The target is an NAD(P)-dependent dehydrogenase of the short-subunit alcohol dehydrogenase family, from Microbacteriaceae.

Target sequence: MPAHLPLHGKTALVTGVSRRRGIGFAVATKLASLGANVVIHHHRPHDLDLPWGGDDLDAVRAGVREHLTEGARFADVAADLSIATAIPEVVQAATALTGRLDILVCNHAKSGDDGSILDMTPERLDAFWDVNTRATLLLTAEFARLRAPRTDEPRRPGDRVAGNGPYPERRGTCSG

Starting binder sequence: RYYNLIVRLGDDEIFVLVFDDENNTAKILDEDGNEVDPFSGDLDEEKQEFRKLLEALREAILEAFQ

Here is the predicted structure of the unmutated complex.
């Protein structure tokens, strides 16, 4: 009875899922058990810097798949979220699984909870910003731009609101 | 310590679920950063499903902490 599940037909991206004892894994498996298609993101070099050295990614993948319901799909994406150009690529890869992306869960973090103030430096603050704050803002903005990813719709000529509305000036004749 | 989970529902609704493990509390912020109560007022069917999802995610997070 997959059609009766709350998230049947929905697609979710969960970032920062690299170990089975993490919050991201718990969220990803819960979404899968509720009927969602699930994409997880991970960045293993960052996770290997943790005191315990990370987890077995094949076991993480298998654990999420184990909770999927009938007909639901799964994919994973490796990316360094401190690289700004990787953000659109992660969202595009997540969207490609089913043609839509309905749920974004930003769970990534640099270094877990090792935030002792005595160890803080400007370089460490910049690294936290790139991963924890900037990546979250960029993911959210990219997710908002998807609005209806089920078709290739042309940009509408009248969308010249202030800020980052649909892109009237990017298309060659976008004002029209 | 705080955990920020961003959940998008519907076409234009973006929410941030902020979990504070020191006080074992969770709050939901709208995209402007204002705290909202998803259980207040009259909720249409889509907002009711959002509440159920947030409750399910909150439970999964609490289980992972414990």

All structures and binding effects described here are computed predictions rather than measurements.

Problem: In the first trial, what does the replacement I6P do in the binder's first strand?

Solution: It ranks about the same and is not kept. Ile6 rests against target Thr136, whereas proline packs against target Cys106 and forms a backbone hydrogen bond with it, for no net gain.

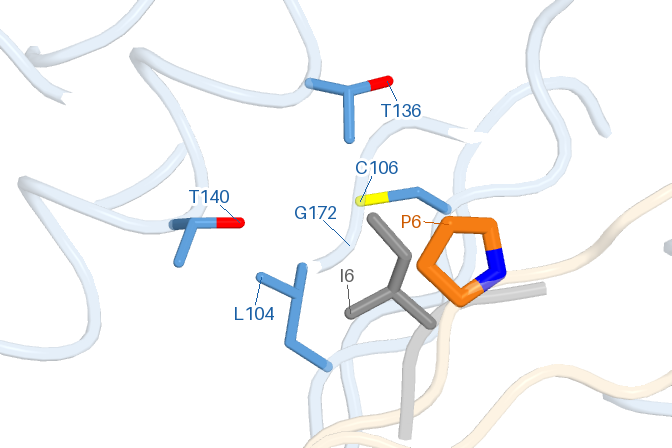
I6P near target Cys106 and Thr136, with the old side chain gray, the new one orange and target residues blue. The close-ups each come from a single predicted structure, whose polar contacts are dashed; a bond that most other predictions lack is treated as absent in the text.

Problem: How does A56W/I61V, in the binder's helix, compare?

Solution: The ranking hardly moves, so the starting design stays. Tryptophan reaches target Pro6 and Leu34, where alanine offered little contact. The shorter valine holds target Ile23 but loses Val27, so gain and loss may cancel.

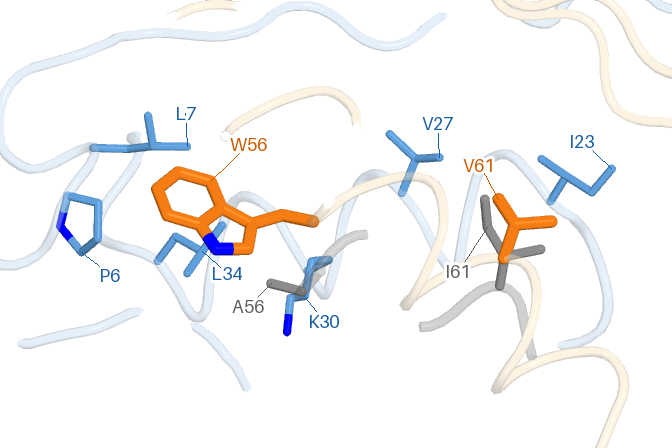
A56W/I61V with target Pro6, Ile23, Val27 and Leu34.

Problem: What follows from L57M/I61L in the same helix?

Solution: The variant ranks worse and is dropped. Leu57 normally meets target Leu31, and Ile61 meets target Ile23 and Val27. Both replacements remain hydrophobic, so shape may matter, but no reliable pose emerges to show how.

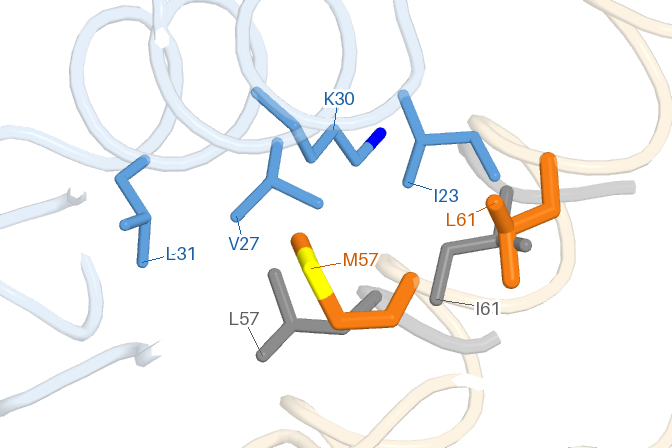
L57M/I61L overlaid on the earlier pose, with target Ile23, Val27 and Leu31.

Problem: What happens with R8A/F65E, in the binder's first strand and helix?

Solution: It ranks level with the starting design, which stays. Ala8 retains arginine's contact with target Phe143 and adds a backbone hydrogen bond to target Leu104. Glu65, like phenylalanine, lies against target Ile23, so neither original side chain appears essential here.

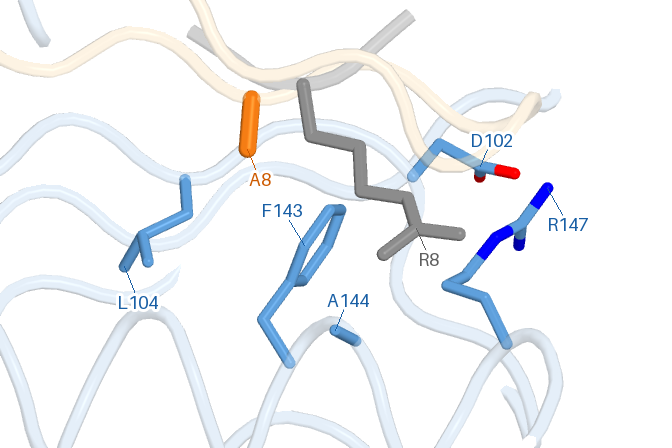
R8A with target Leu104, Phe143 and Arg147.

Problem: How does Y3E/L57F fare?

Solution: Predicted binding is essentially unchanged, and the pair is not adopted. Glu3 preserves tyrosine's contact with target Ile23, while the larger Phe57 adds target Val27 to Leu31. Binder Leu5, Phe19 and Phe65 also gain contacts, without evident benefit.

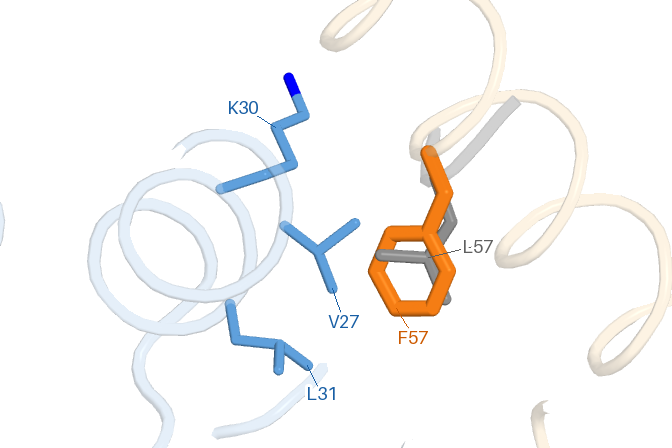
L57F with target Val27, Lys30 and Leu31.

Problem: What does L5I/D12G do in the binder's first and second strands?

Solution: It is predicted to bind more tightly and becomes the best design so far. Position 5 still meets target Val105, and position 12 makes no lasting contact before or after. The pose shifts, however: binder Asn4 and Ile6 form backbone hydrogen bonds with target Cys106 and Leu104, respectively, and Ile6 leaves target Thr136. Isoleucine's preference for strands may help this pairing, though neither replacement is tested alone.

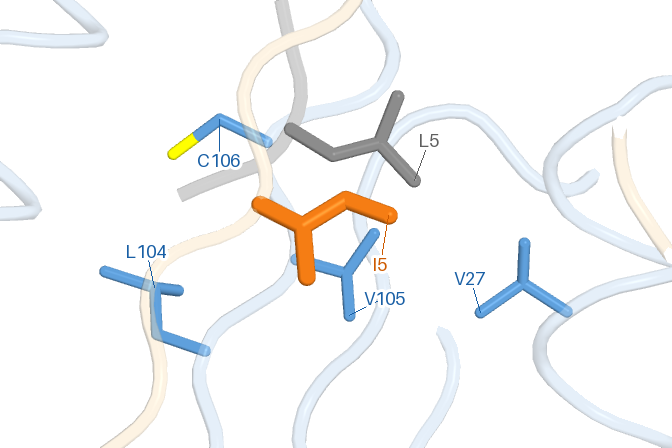
L5I with target Leu104, Val105 and Cys106.

Problem: On this new background, what is the effect of Y3W/A60S?

Solution: It ranks worse and is discarded. Tyr3 sits against target Ile23 and Ala60 against target Lys30. Added bulk or added polarity could disturb these contacts, but the variant's pose is too uncertain to tell.

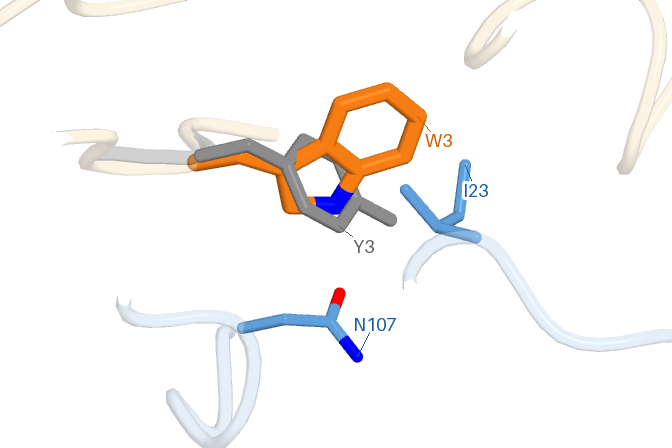
Y3W overlaid on the earlier pose, with target Ile23 and Asn107.

Problem: How does the binder respond to V7E/L57W?

Solution: Predicted binding is far weaker, so the pair is rejected. Val7 contacts target Ile103 and Leu57 contacts target Leu31, and the variant has no dependable pose. Glutamate may bury a charge, or tryptophan may be too large where phenylalanine was tolerated.

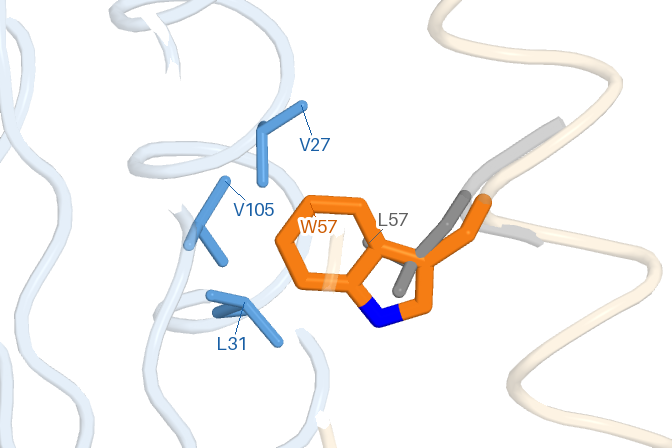
L57W overlaid on the earlier pose, with target Val27, Leu31 and Val105.

Problem: What does D11S change in the loop between the binder's first two strands?

Solution: The ranking is similar, and Asp11 stays. Aspartate only grazes target Arg147, and serine finds no regular partner. The strand pairing slides, with binder Ile6 now bonding to target Cys106 and binder Arg8 to target Leu104. That shift alone evidently brings no advantage.

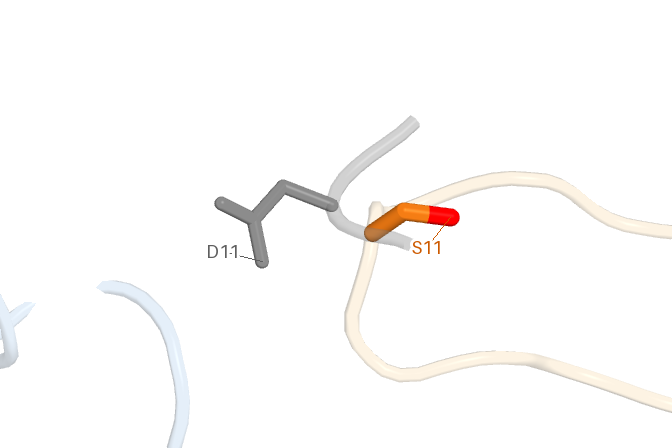
D11S with the old binder overlaid on the new pose and no target residue close enough to draw.

Problem: Where does I5P/E49H rank?

Solution: It ranks worse and is set aside. The strand slides as in the previous trial, and Pro5 only brushes target Val105, which isoleucine packed against. His49 hydrogen-bonds to the backbone of target Pro6, which glutamate scarcely reached. Lost packing at position 5 may outweigh that gain.

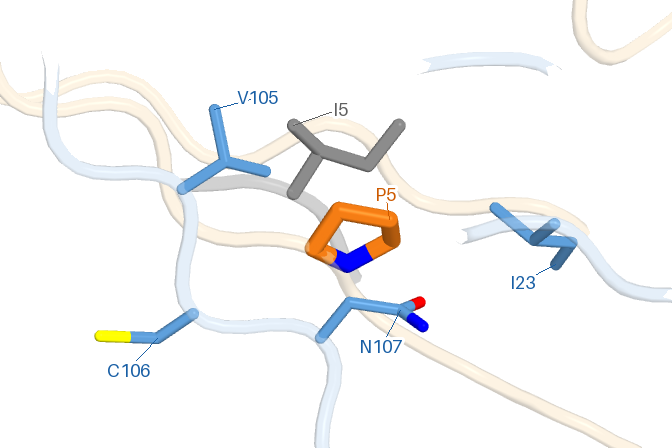
I5P near target Ile23, Val105 and Asn107, with the old binder overlaid on the new pose.

Problem: What does I6P do now that the binder carries L5I/D12G?

Solution: This time it is predicted to bind far more tightly, and it is carried forward. Ile6 bonded to the backbone of target Leu104 and touched target Leu104, Cys106 and Phe143; proline instead bonds to and packs against Cys106. In the shifted pose, binder Ile5 moves to target Ile23 and Asn107, and binder Val7 takes over target Val105.

Proline lacks a backbone NH but can accept a hydrogen bond through its carbonyl, and its rigid ring may fix this alignment. Its neutral result in the first trial suggests that the benefit depends on one or both intervening replacements.

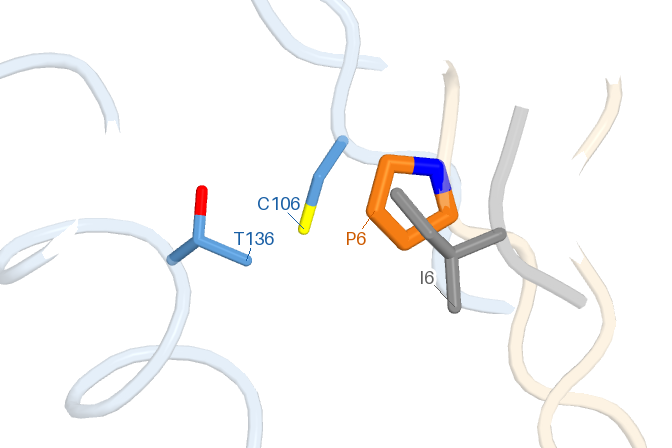
I6P near target Cys106 and Thr136, with the old binder overlaid on the new pose.

Problem: What comes of I5E/A64M, in the binder's first strand and helix?

Solution: It ranks far worse and is not kept. Ile5 lies against target Ile23 and Asn107, while Ala64 hardly reaches target Ala26. A charge in place of hydrophobic packing is a plausible cause, but no trustworthy pose is found, and methionine may contribute.

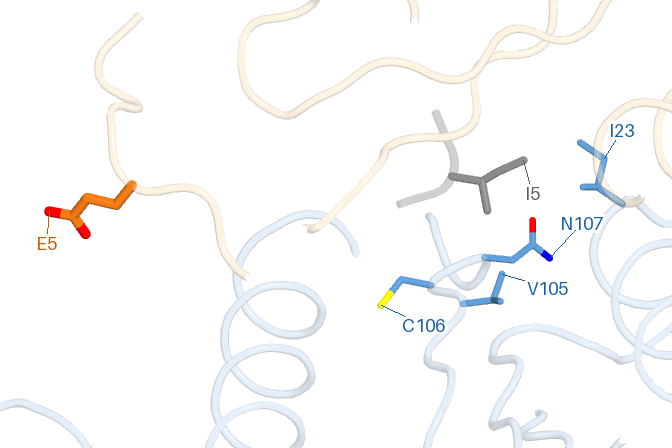
I5E overlaid on the earlier pose, with target Ile23, Val105 and Asn107.

Problem: How does R8N/F19Y, spanning two binder strands, compare?

Solution: It ranks better and becomes the best design so far. As the pose shifts, Asn8 keeps the backbone bond to target Leu104 and the contact with Phe143, exchanging arginine's packing on Thr140 for packing on Leu104. Tyr19 meets target Ile23 as phenylalanine did. A compact residue may suit position 8, although alanine brought no gain in an earlier pair.

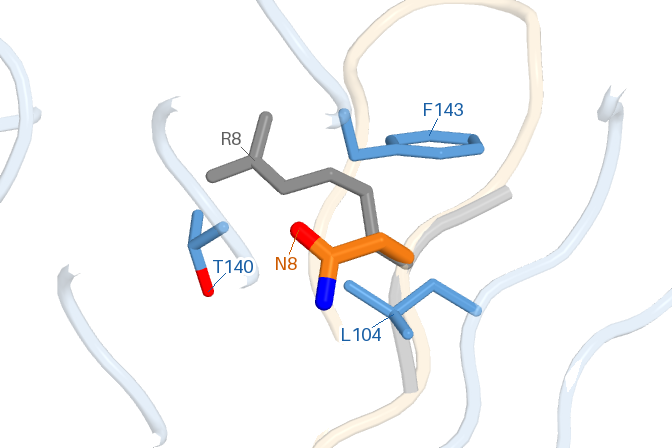
R8N near target Leu104, Thr140 and Phe143, with the old binder overlaid on the new pose.

Problem: What is the result of N8Q/I14H in those same strands?

Solution: The pair is predicted to bind more weakly and is dropped. The pose shifts, and the longer Gln8 keeps asparagine's contacts while adding packing and a hydrogen bond with target Thr140. His14 meets target Gly176, whereas isoleucine skimmed target Thr140 and Arg170. These added contacts do not explain the decline.

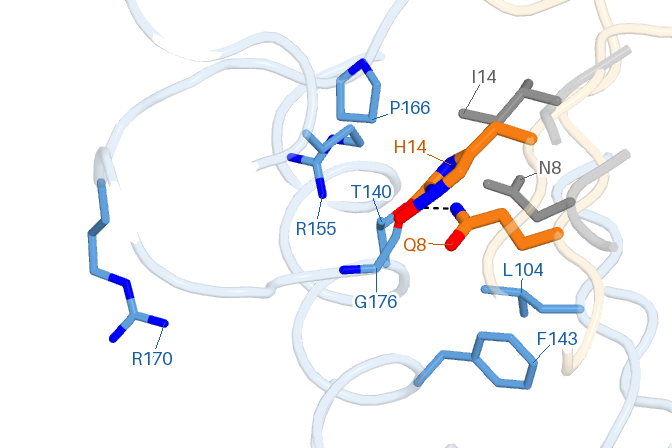
N8Q/I14H with target Leu104, Thr140, Phe143 and Gly176.

Problem: What does Y3H/G10A do in the binder's first strand and the following loop?

Solution: It ranks better, and both replacements are carried forward. His3 maintains tyrosine's contact with target Ile23. Ala10 keeps glycine's backbone hydrogen bonds to target Asp102 and Arg147 and adds packing against Asp102. Its methyl group may also steady the loop, but the pair shares the credit.

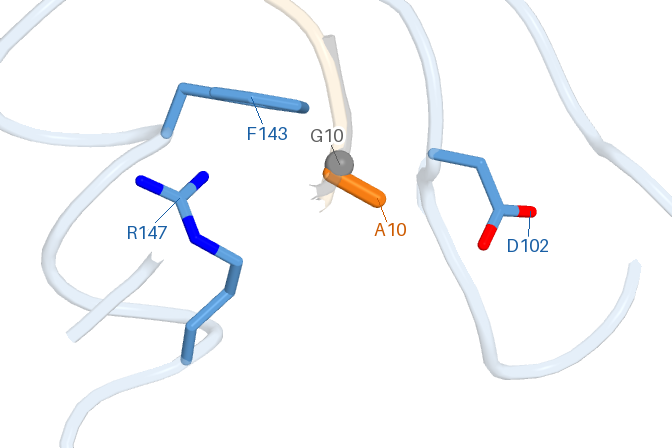
G10A with target Asp102, Phe143 and Arg147.

Problem: How does G12L, in the binder's second strand, fare?

Solution: Predicted binding is far weaker, so glycine stays. Gly12 only just reaches target Arg147, and leucine makes no stable contact, which explains little. The neighbouring turn may favor a backbone shape that glycine adopts easily and leucine does not.

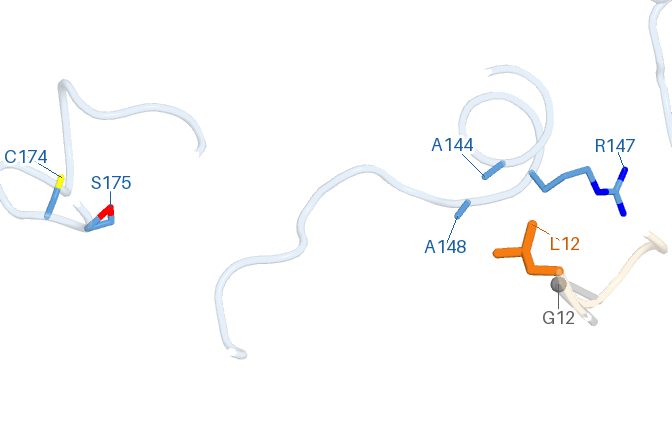
G12L with target Ala144, Arg147 and Ala148.

Problem: What is the effect of Y19F/A56K, in the binder's second strand and helix?

Solution: It ranks about the same and is not adopted. Phe19 retains the contact with target Ile23, suggesting that tyrosine's hydroxyl is dispensable. Lys56 leans on target Leu34, which alanine barely reached, without apparent benefit.

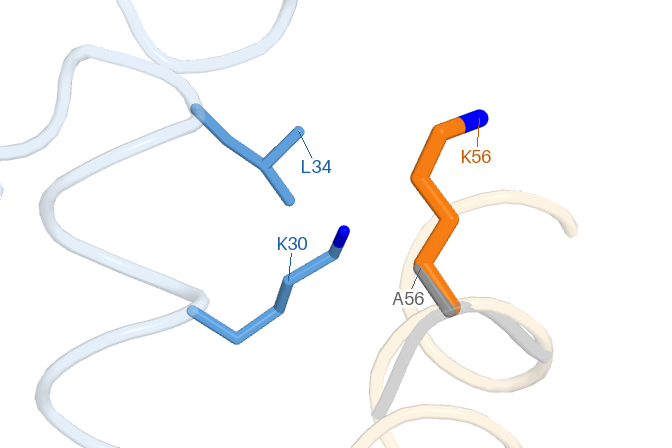
A56K with target Lys30 and Leu34.

The best design overall carries Y3H/L5I/I6P/R8N/G10A/D12G/F19Y. It ranks far better than the start, and its interface is predicted with confidence.

Final binder sequence: RYHNIPVNLADGEIFVLVYDDENNTAKILDEDGNEVDPFSGDLDEEKQEFRKLLEALREAILEAFQ

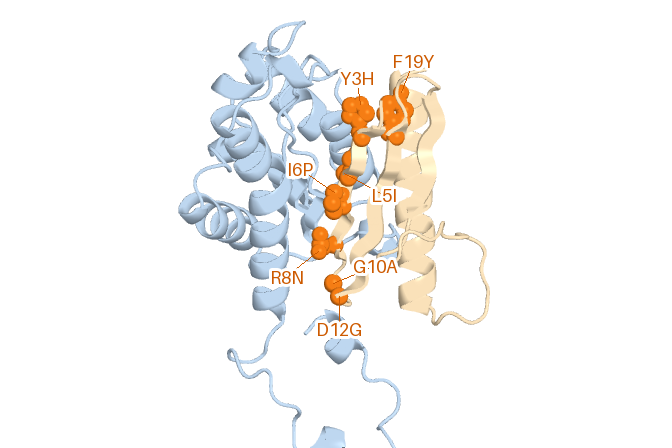
The final complex, with the target pale blue, the binder pale orange and side chains that differ from the start as orange spheres.

The predictions favor a binder strand paired with the target's strand. Binder Pro6, a compact Asn8 and a small Ala10 make backbone hydrogen bonds to target Cys106, Leu104 and Asp102, respectively, with Asn8 also touching target Phe143. Between them, hydrophobic Ile5, Val7 and Leu9 cover target Ile23, Val105 and Ile103. Glycine is preferred at binder position 12.

On the binder's helix, the predictions favor nonpolar side chains: Leu53 against target Leu7, and Leu57, Ala60, Ile61 and Phe65 along the target helix from Ile23 to Leu31. Binder His3 and an aromatic residue at 19 add to the cover of target Ile23, while position 56 appears permissive.

The clearest replacement to avoid is leucine at binder position 12. Paired replacements also caution against proline at 5, glutamate at 5 or 7, tryptophan at 3 or 57, and changing Leu57 and Ile61 together. Extra contacts alone do not ensure tighter predicted binding, and a neutral replacement can merit another trial once its neighbours change.